# Substitutions in a nanobody against a CST telomere-capping subunit

The target was a telomere-capping CST complex subunit from Chloropicon roscoffensis: MSIKHGEPRSVREVVCARSEDEVAQVGTRACALGDSVRIVGRLKTVLSVESVVLEDEGSEVEVDVSLSNPCRFKQGRQYQFIGELEDRRNSLGGGGAADATPILVARIARDVTGLDMALYRAGLKAQERCLREIEERSSGGR

The starting binder was a 114-residue nanobody (VHH): QVQLVESGGGLVQAEGSLRLSCLVSGDTISRYVAGWYRQAPGKQREFVARINEEGDTVYADSVRGRFTISKDNSKKTLYLQMGSLQPEDTAVYYCRLLRYRTYWGQGTQVTVSS

Computed backbone of the complex, before any changes:
Amino acid sequence: MSIKHGEPRSVREVVCARSEDEVAQVGTRACALGDSVRIVGRLKTVLSVESVVLEDEGSEVEVDVSLSNPCRFKQGRQYQFIGELEDRRNSLGGGGAADATPILVARIARDVTGLDMALYRAGLKAQERCLREIEERSSGGR
Amino acid sequence: QVQLVESGGGLVQAEGSLRLSCLVSGDTISRYVAGWYRQAPGKQREFVARINEEGDTVYADSVRGRFTISKDNSKKTLYLQMGSLQPEDTAVYYCRLLRYRTYWGQGTQVTVSS
């Protein structure tokens, strides 16, 4: 099985992750549950030895860090997480939510404090525009 | 197809002991992070203990010193030795395996009477 590198995504995109059926129907670059992604943000809260909250531009996502050493995470620092999006009910168990709540199950965690977030976000937007233009050309070139 | 089956739950007096087992079929357990979680009535599922591929362990503060997680890779079995049990340990106990995705067992009831 090949190692997945994770597609660069914003915290906002992963918070809005959808089922594969919904993504297929709308034909967008939206995140789906099951996708391998990489995200960068500021660690807002260490919830437990199991999970942290990562924040960027007012959006927050829980990150399951069970595969990592729990002693390494510091509130206020910037981290890159690479892993798979899951329904939180399937990842950490527990309930109550009527709708699926995305959680990132991190395989890789890196302290990236000092990263230029404005440049990083600009890069994400440029990638999105490029991929959208390719998709539109493919659809329009029939 | 990975499946997890817990056993060893039951009714026990306060200060007693129980040993839970989680038998894994469909894969080995050696490469997984394996753990125990519990859910008391009216509460959310909470972490109890986990053990990684190297055998390093992490415990919730509420159980440290009383519970011991272990595994036997050849028997494909995860264990939780529970000692000095108290009524607040009453819950359904679940095993969990994590590597590429999460697998859960169906749970086993532990009831501690005073």

The site took in target loops at V49–E50 and S66–P70, strand residues including D64 and V105, and a helical stretch at N90–L92. Numbering is sequential along each chain and follows no antibody scheme. The nanobody used its framework as well as its CDR loops: Y37 and F47 lay against target E50, W104 against target L92, and R45 against target G93. All structures and binding effects described here were predicted by computer, and none was measured in a laboratory.

## Design 1: R50->H + D56->Q + L98->K + R101->Y

In CDR2, R50 hydrogen-bonded to the backbone of target V49 and rested on target S66, while D56 had no steady contact. In CDR3, L98 packed against target L67 and V105, and R101 grazed target E86.

This design was expected to be a stronger binder and became the running best. H50 hydrogen-bonded to target E50, Q56 reached target P70, and Y101 made only light contact. K98 formed salt bridges with target D64 and E86 and a hydrogen bond to target S91, while binder R96 gave up target D64 and S66 and paired with target E50. Lysine plausibly suited this spot because its hydrocarbon stem still covered target V105 while its charge met the acids, though no substitution was isolated.

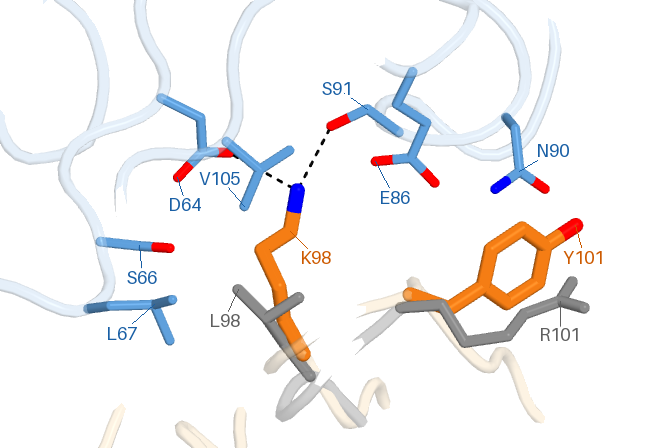
L98->K and R101->Y near target D64, E86, N90 and V105, with old side chains gray, new ones orange and target residues blue. In every panel, a dashed line is a polar contact in that particular model; the text follows the consensus of the predictions, so the two can differ.

## Design 2: H50->A + V58->P + R96->H + Y101->F

H50 and R96 both engaged target E50, V58 sat against target V49 and P70, and Y101 brushed target E86 and N90.

A far weaker binder was expected, and it could not be placed reliably on the target. Removing two partners of target E50 may have been costly, as may putting proline at position 58.

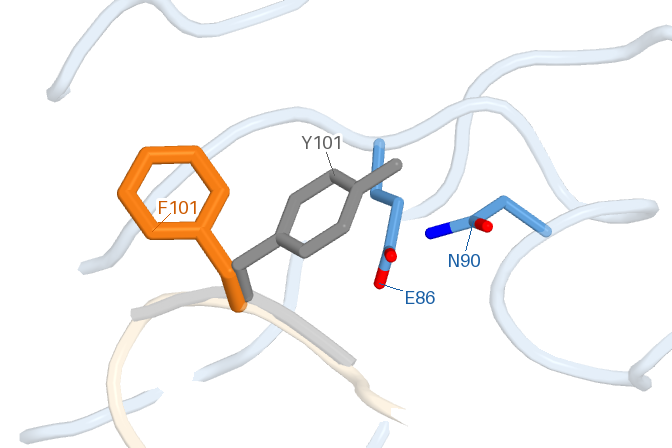
Y101->F beside target E86 and N90, overlaid on the earlier design's pose.

## Design 3: N52->H

N52 in CDR2 only skimmed target N69 and P70.

With histidine there, the nanobody was expected to be a weaker binder. H52 settled against target N69, binder R96 gained a hydrogen bond to target S66, and binder K98 reached target L67. These added contacts did not explain the decline.

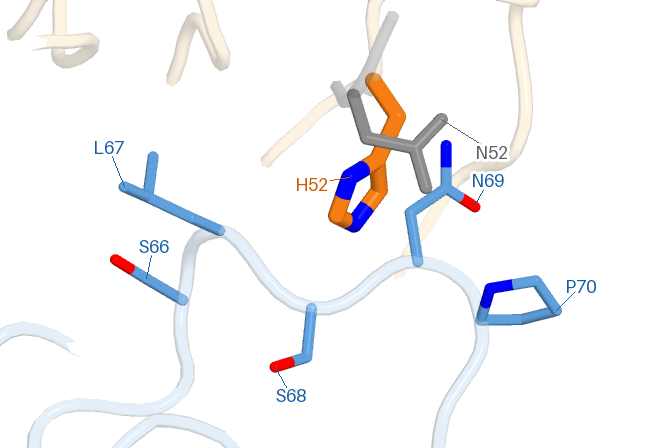
N52->H beside the target loop from S66 to P70.

## Design 4: R96->Q + Y100->W

In CDR3, R96 held its salt bridge to target E50, and Y100 leaned on target E84 and R107.

The pair was expected to give a much weaker binder, with no dependable binding geometry. Glutamine could not supply arginine's charge, and tryptophan may have been too bulky, but the two effects could not be separated.

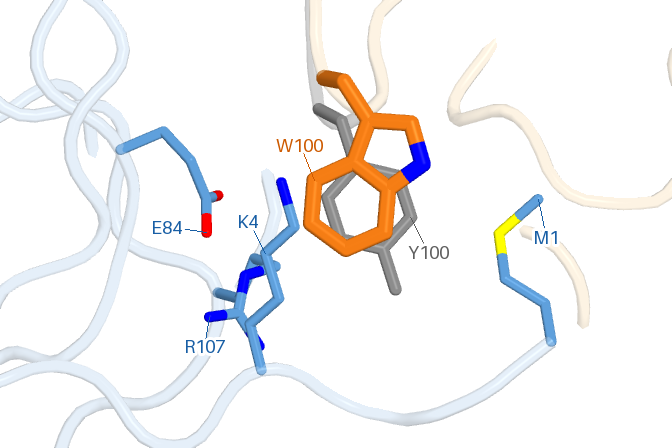
Y100->W with target M1, K4, E84 and R107.

## Design 5: V58->F

V58 in CDR2 made nonpolar contact with target V49 and P70.

The phenylalanine version was expected to be a weaker binder. F58 kept target V49 but lost P70, suggesting that compact valine fitted against both better than a large ring could.

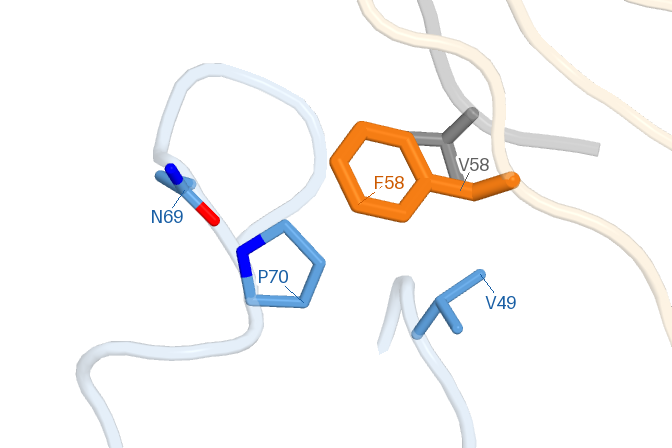
V58->F with target V49, N69 and P70.

## Design 6: H50->N + Q56->S + V58->Y + K98->H

H50 hydrogen-bonded to target E50, Q56 and V58 shared target P70, and K98 paired with target D64 and E86.

The expectation was a far weaker binder, and no trustworthy complex emerged. A mostly neutral histidine probably could not replace lysine beside the acids, and tyrosine again put a large ring at position 58, although any of the four could have contributed.

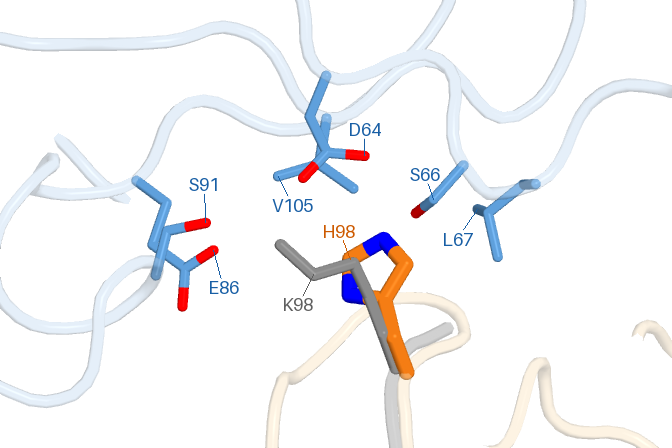
K98->H among target D64, E86, S91 and V105, superimposed on the earlier design's pose.

## Design 7: E53->P

E53 in CDR2 had no lasting contact with the target.

Proline was expected to make a stronger binder, and it joined the design 1 substitutions in the running best. P53 packed against target L67, and the backbone of binder T102 gained a hydrogen bond to target N90. The nonpolar ring likely suited the leucine better than a carboxylate did, and it may also have stiffened the loop.

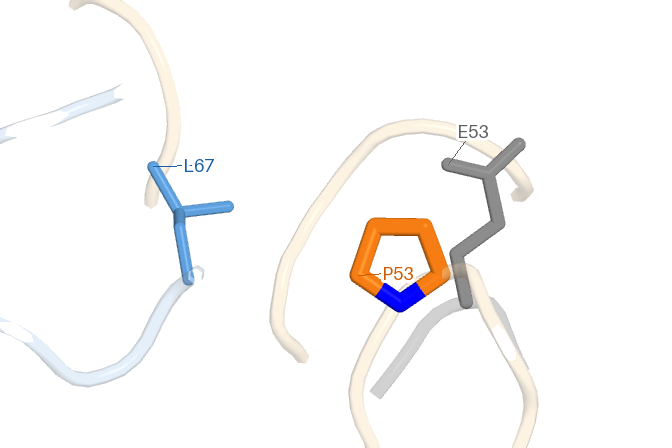
E53->P next to target L67.

## Design 8: R96->L + R99->I

R96 was paired with target E50, whereas R99 lightly touched target L67, E84, V105 and R107.

This design was expected to be a far weaker binder, and its position on the target was uncertain. Like the other replacements of R96, it removed a positive charge beside target E50. That was a plausible shared cause, though R96 was never changed alone.

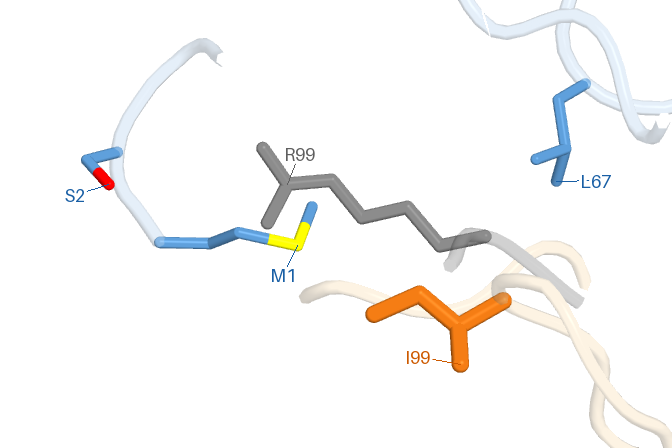
R99->I with target M1, S2 and L67.

## Design 9: Q56->R + R99->K

In the running best, Q56 only grazed target N69 and P70, and R99 lay loosely by target L67, E84, V105 and R107.

A weaker binder was expected. R56 stayed marginal, K99 merely brushed target V105, and binder V58 lost its packing on target P70. That loss, also seen with V58->F, may have been the cost.

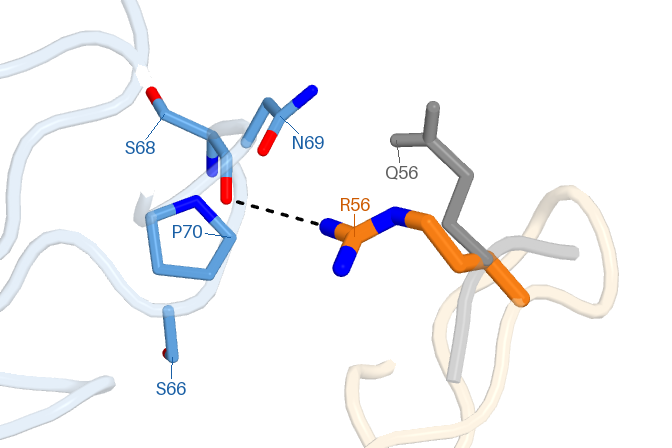
Q56->R beside target S66, S68, N69 and P70.

## Design 10: V33->S + R99->Y

V33 in CDR1 rested on target S66 and L67, while R99 had only glancing contacts, including target L67 and R107.

The result was expected to be a stronger binder, and both substitutions were carried forward. S33 kept the packing and hydrogen-bonded to the backbone and side chain of target S66. Y99 packed against target L67 and R107. A small hydroxyl seemed to suit the polar loop, and a flat ring offered a broad packing surface, but either could have driven the gain.

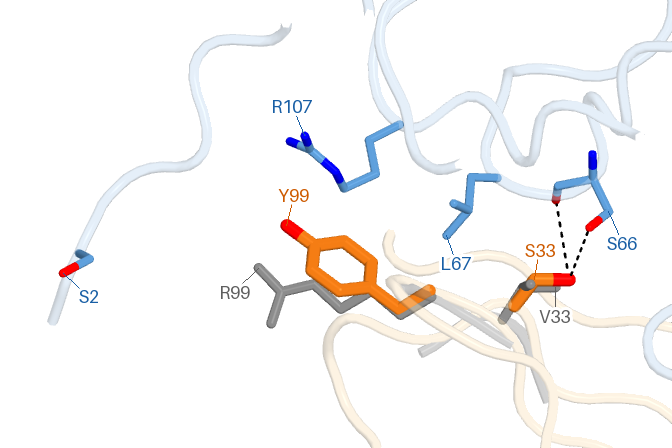
V33->S and R99->Y with target S2, S66, L67 and R107.

## Design 11: H50->R + Q56->Y + K98->R + Y101->S

H50, Q56 and Y101 now hydrogen-bonded to target E50, N69 and N90, respectively. K98 engaged target D64, S91 and V105.

Together these substitutions were expected to yield a much weaker binder. R50 and R98 made salt bridges with target E50 and D64, respectively, but Y56 lost target P70 and the bond to N69, and S101 lost target N90. Binder S33 and T102 also shed hydrogen bonds to target S66 and N90. Charge pairing apparently could not make up for a poorer fit around it.

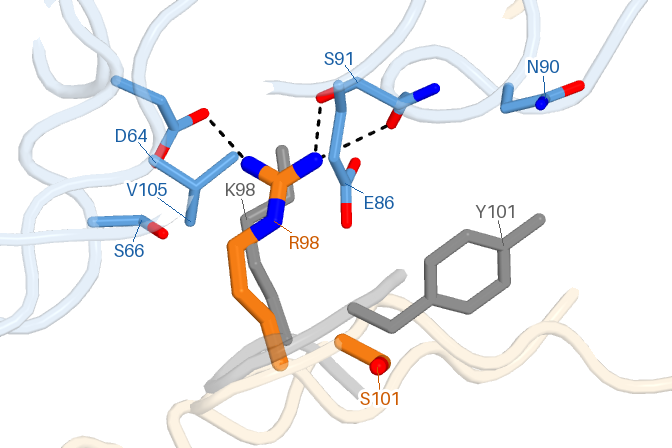
K98->R and Y101->S among target D64, E86, N90, S91 and V105.

## Design 12: H50->T + N52->Y + Y99->E + Y101->H

H50 bonded to target E50, N52 to the backbone of target S68, and Y101 to target N90. Y99 covered target L67 and R107.

The variant was expected to be a far weaker binder and had no convincing docked arrangement. Disturbing several hydrogen-bonding residues while putting an acid beside target L67 was probably too disruptive.

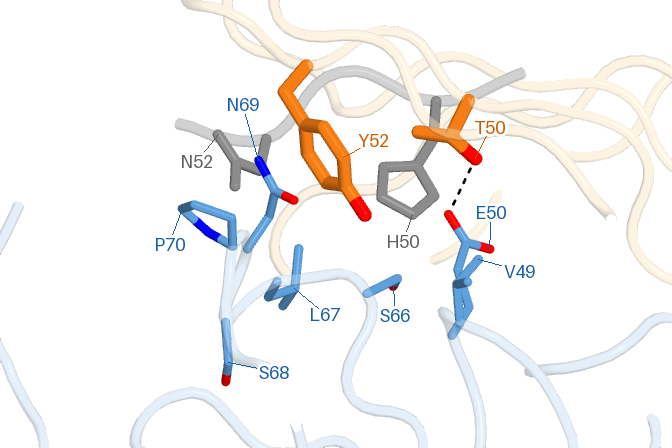
H50->T and N52->Y with target V49, E50 and the S66–P70 loop.

## Design 13: S33->T + N52->G

S33 hydrogen-bonded to target S66, and N52 to the backbone of target S68.

A much weaker binder was expected here. T33 kept the backbone bond to target S66 but not the side-chain one, G52 had no steady contact, and binder Q56 stopped packing on target N69 and P70. Threonine's methyl may have misaligned the hydroxyl, and glycine may have loosened CDR2.

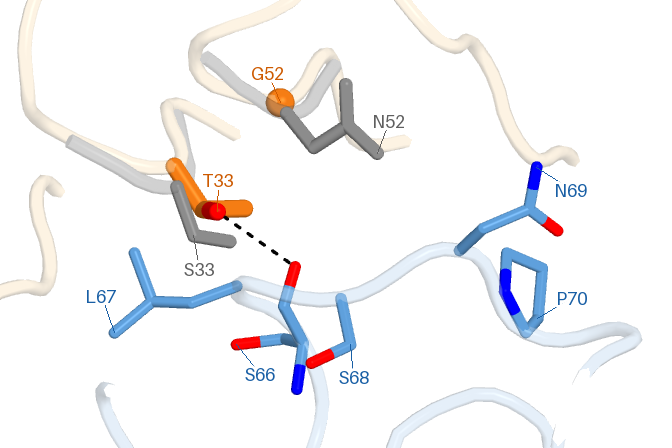
S33->T and N52->G along target S66 to P70.

## Design 14: K98->N

K98 formed a salt bridge with target D64, hydrogen-bonded to target S91 and lay across target V105.

This substitution alone was expected to produce a far weaker binder, for which no reliable placement was found. Asparagine is shorter and uncharged, so the position likely needed lysine's reach, its charge or both.

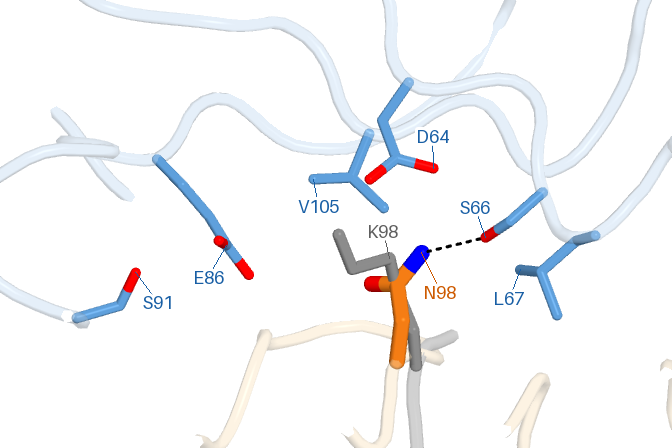
K98->N with target D64, E86, S91 and V105.

## Design 15: R31->S

R31 in CDR1 made faint contact with target M1 and L67.

The design was expected to bind about equally well, so the running best kept R31. S31 still brushed target L67, consistent with a peripheral position that contributed little.

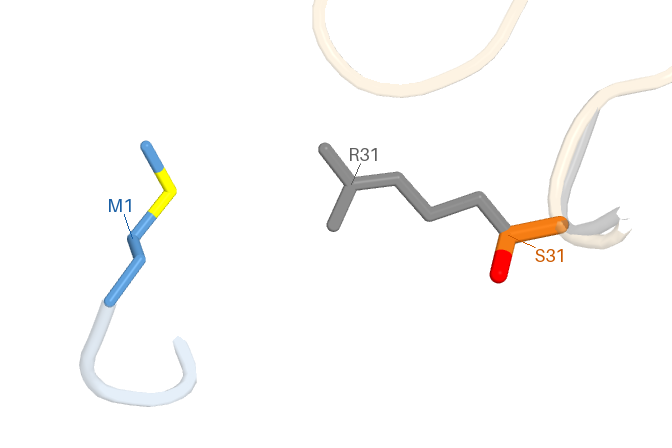
R31->S near target M1.

## Design 16: Y32->E + H50->Q + Q56->H + Y101->G

Y32 in CDR1 skimmed target L67, while H50, Q56 and Y101 bonded to target E50, N69 and N90, respectively.

This combination was expected to be a far weaker binder, with its orientation unresolved. Losing the ring beside target N90 and altering the CDR2 hydrogen-bonding residues were plausible causes, though neither was isolated.

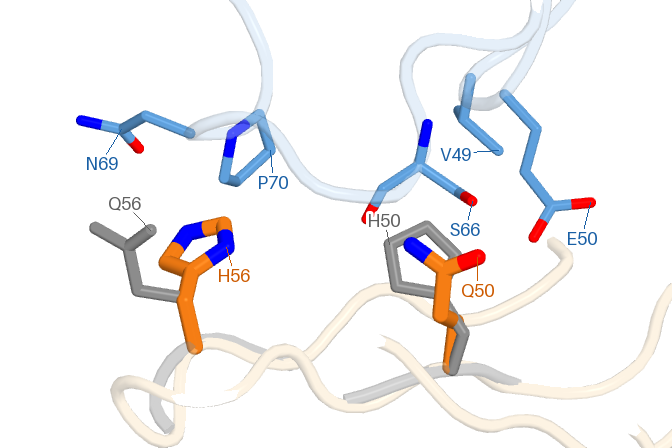
H50->Q and Q56->H with target E50, S66, N69 and P70, placed on the earlier design's pose.

## The final design and what the target favored

Design 10 was the best overall and was expected to be a far stronger binder than the start, with a confidently modelled interface. It carried V33->S + R50->H + E53->P + D56->Q + L98->K + R99->Y + R101->Y.

Its sequence was: QVQLVESGGGLVQAEGSLRLSCLVSGDTISRYSAGWYRQAPGKQREFVAHINPEGQTVYADSVRGRFTISKDNSKKTLYLQMGSLQPEDTAVYYCRLKYYYTYWGQGTQVTVSS

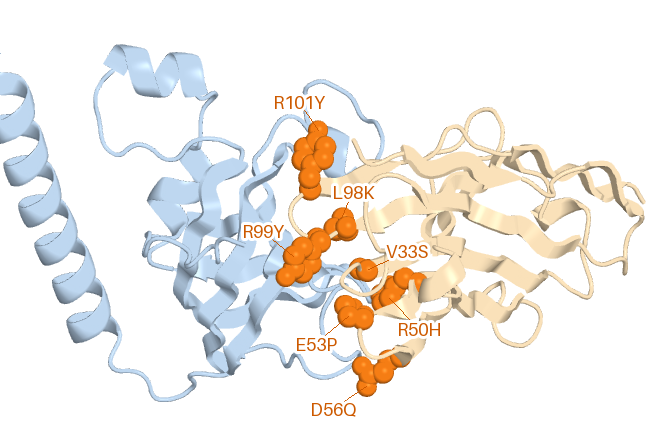
The final complex, with the target pale blue, the binder pale orange and the side chains that differ from the start as orange spheres.

The predictions favored well-fitted partners for the target's acids: a long, positive K98 at target D64, and R96, H50 and Y37 around target E50. Along the target's S66–P70 loop, they favored neutral hydrogen-bonding side chains (S33, N52 and Q56) alongside compact nonpolar ones (P53 and V58). Tyrosines at binder positions 99 to 101 covered target L67, R107 and N90, while framework R45, F47 and W104, never varied, supplied further contacts.

The clearest things to avoid, each predicted from a single substitution, were a short neutral residue at binder position 98, a large ring at 58 and histidine at 52. Replacing H50 or R96 was also consistently disfavored, though only ever in combination with other changes.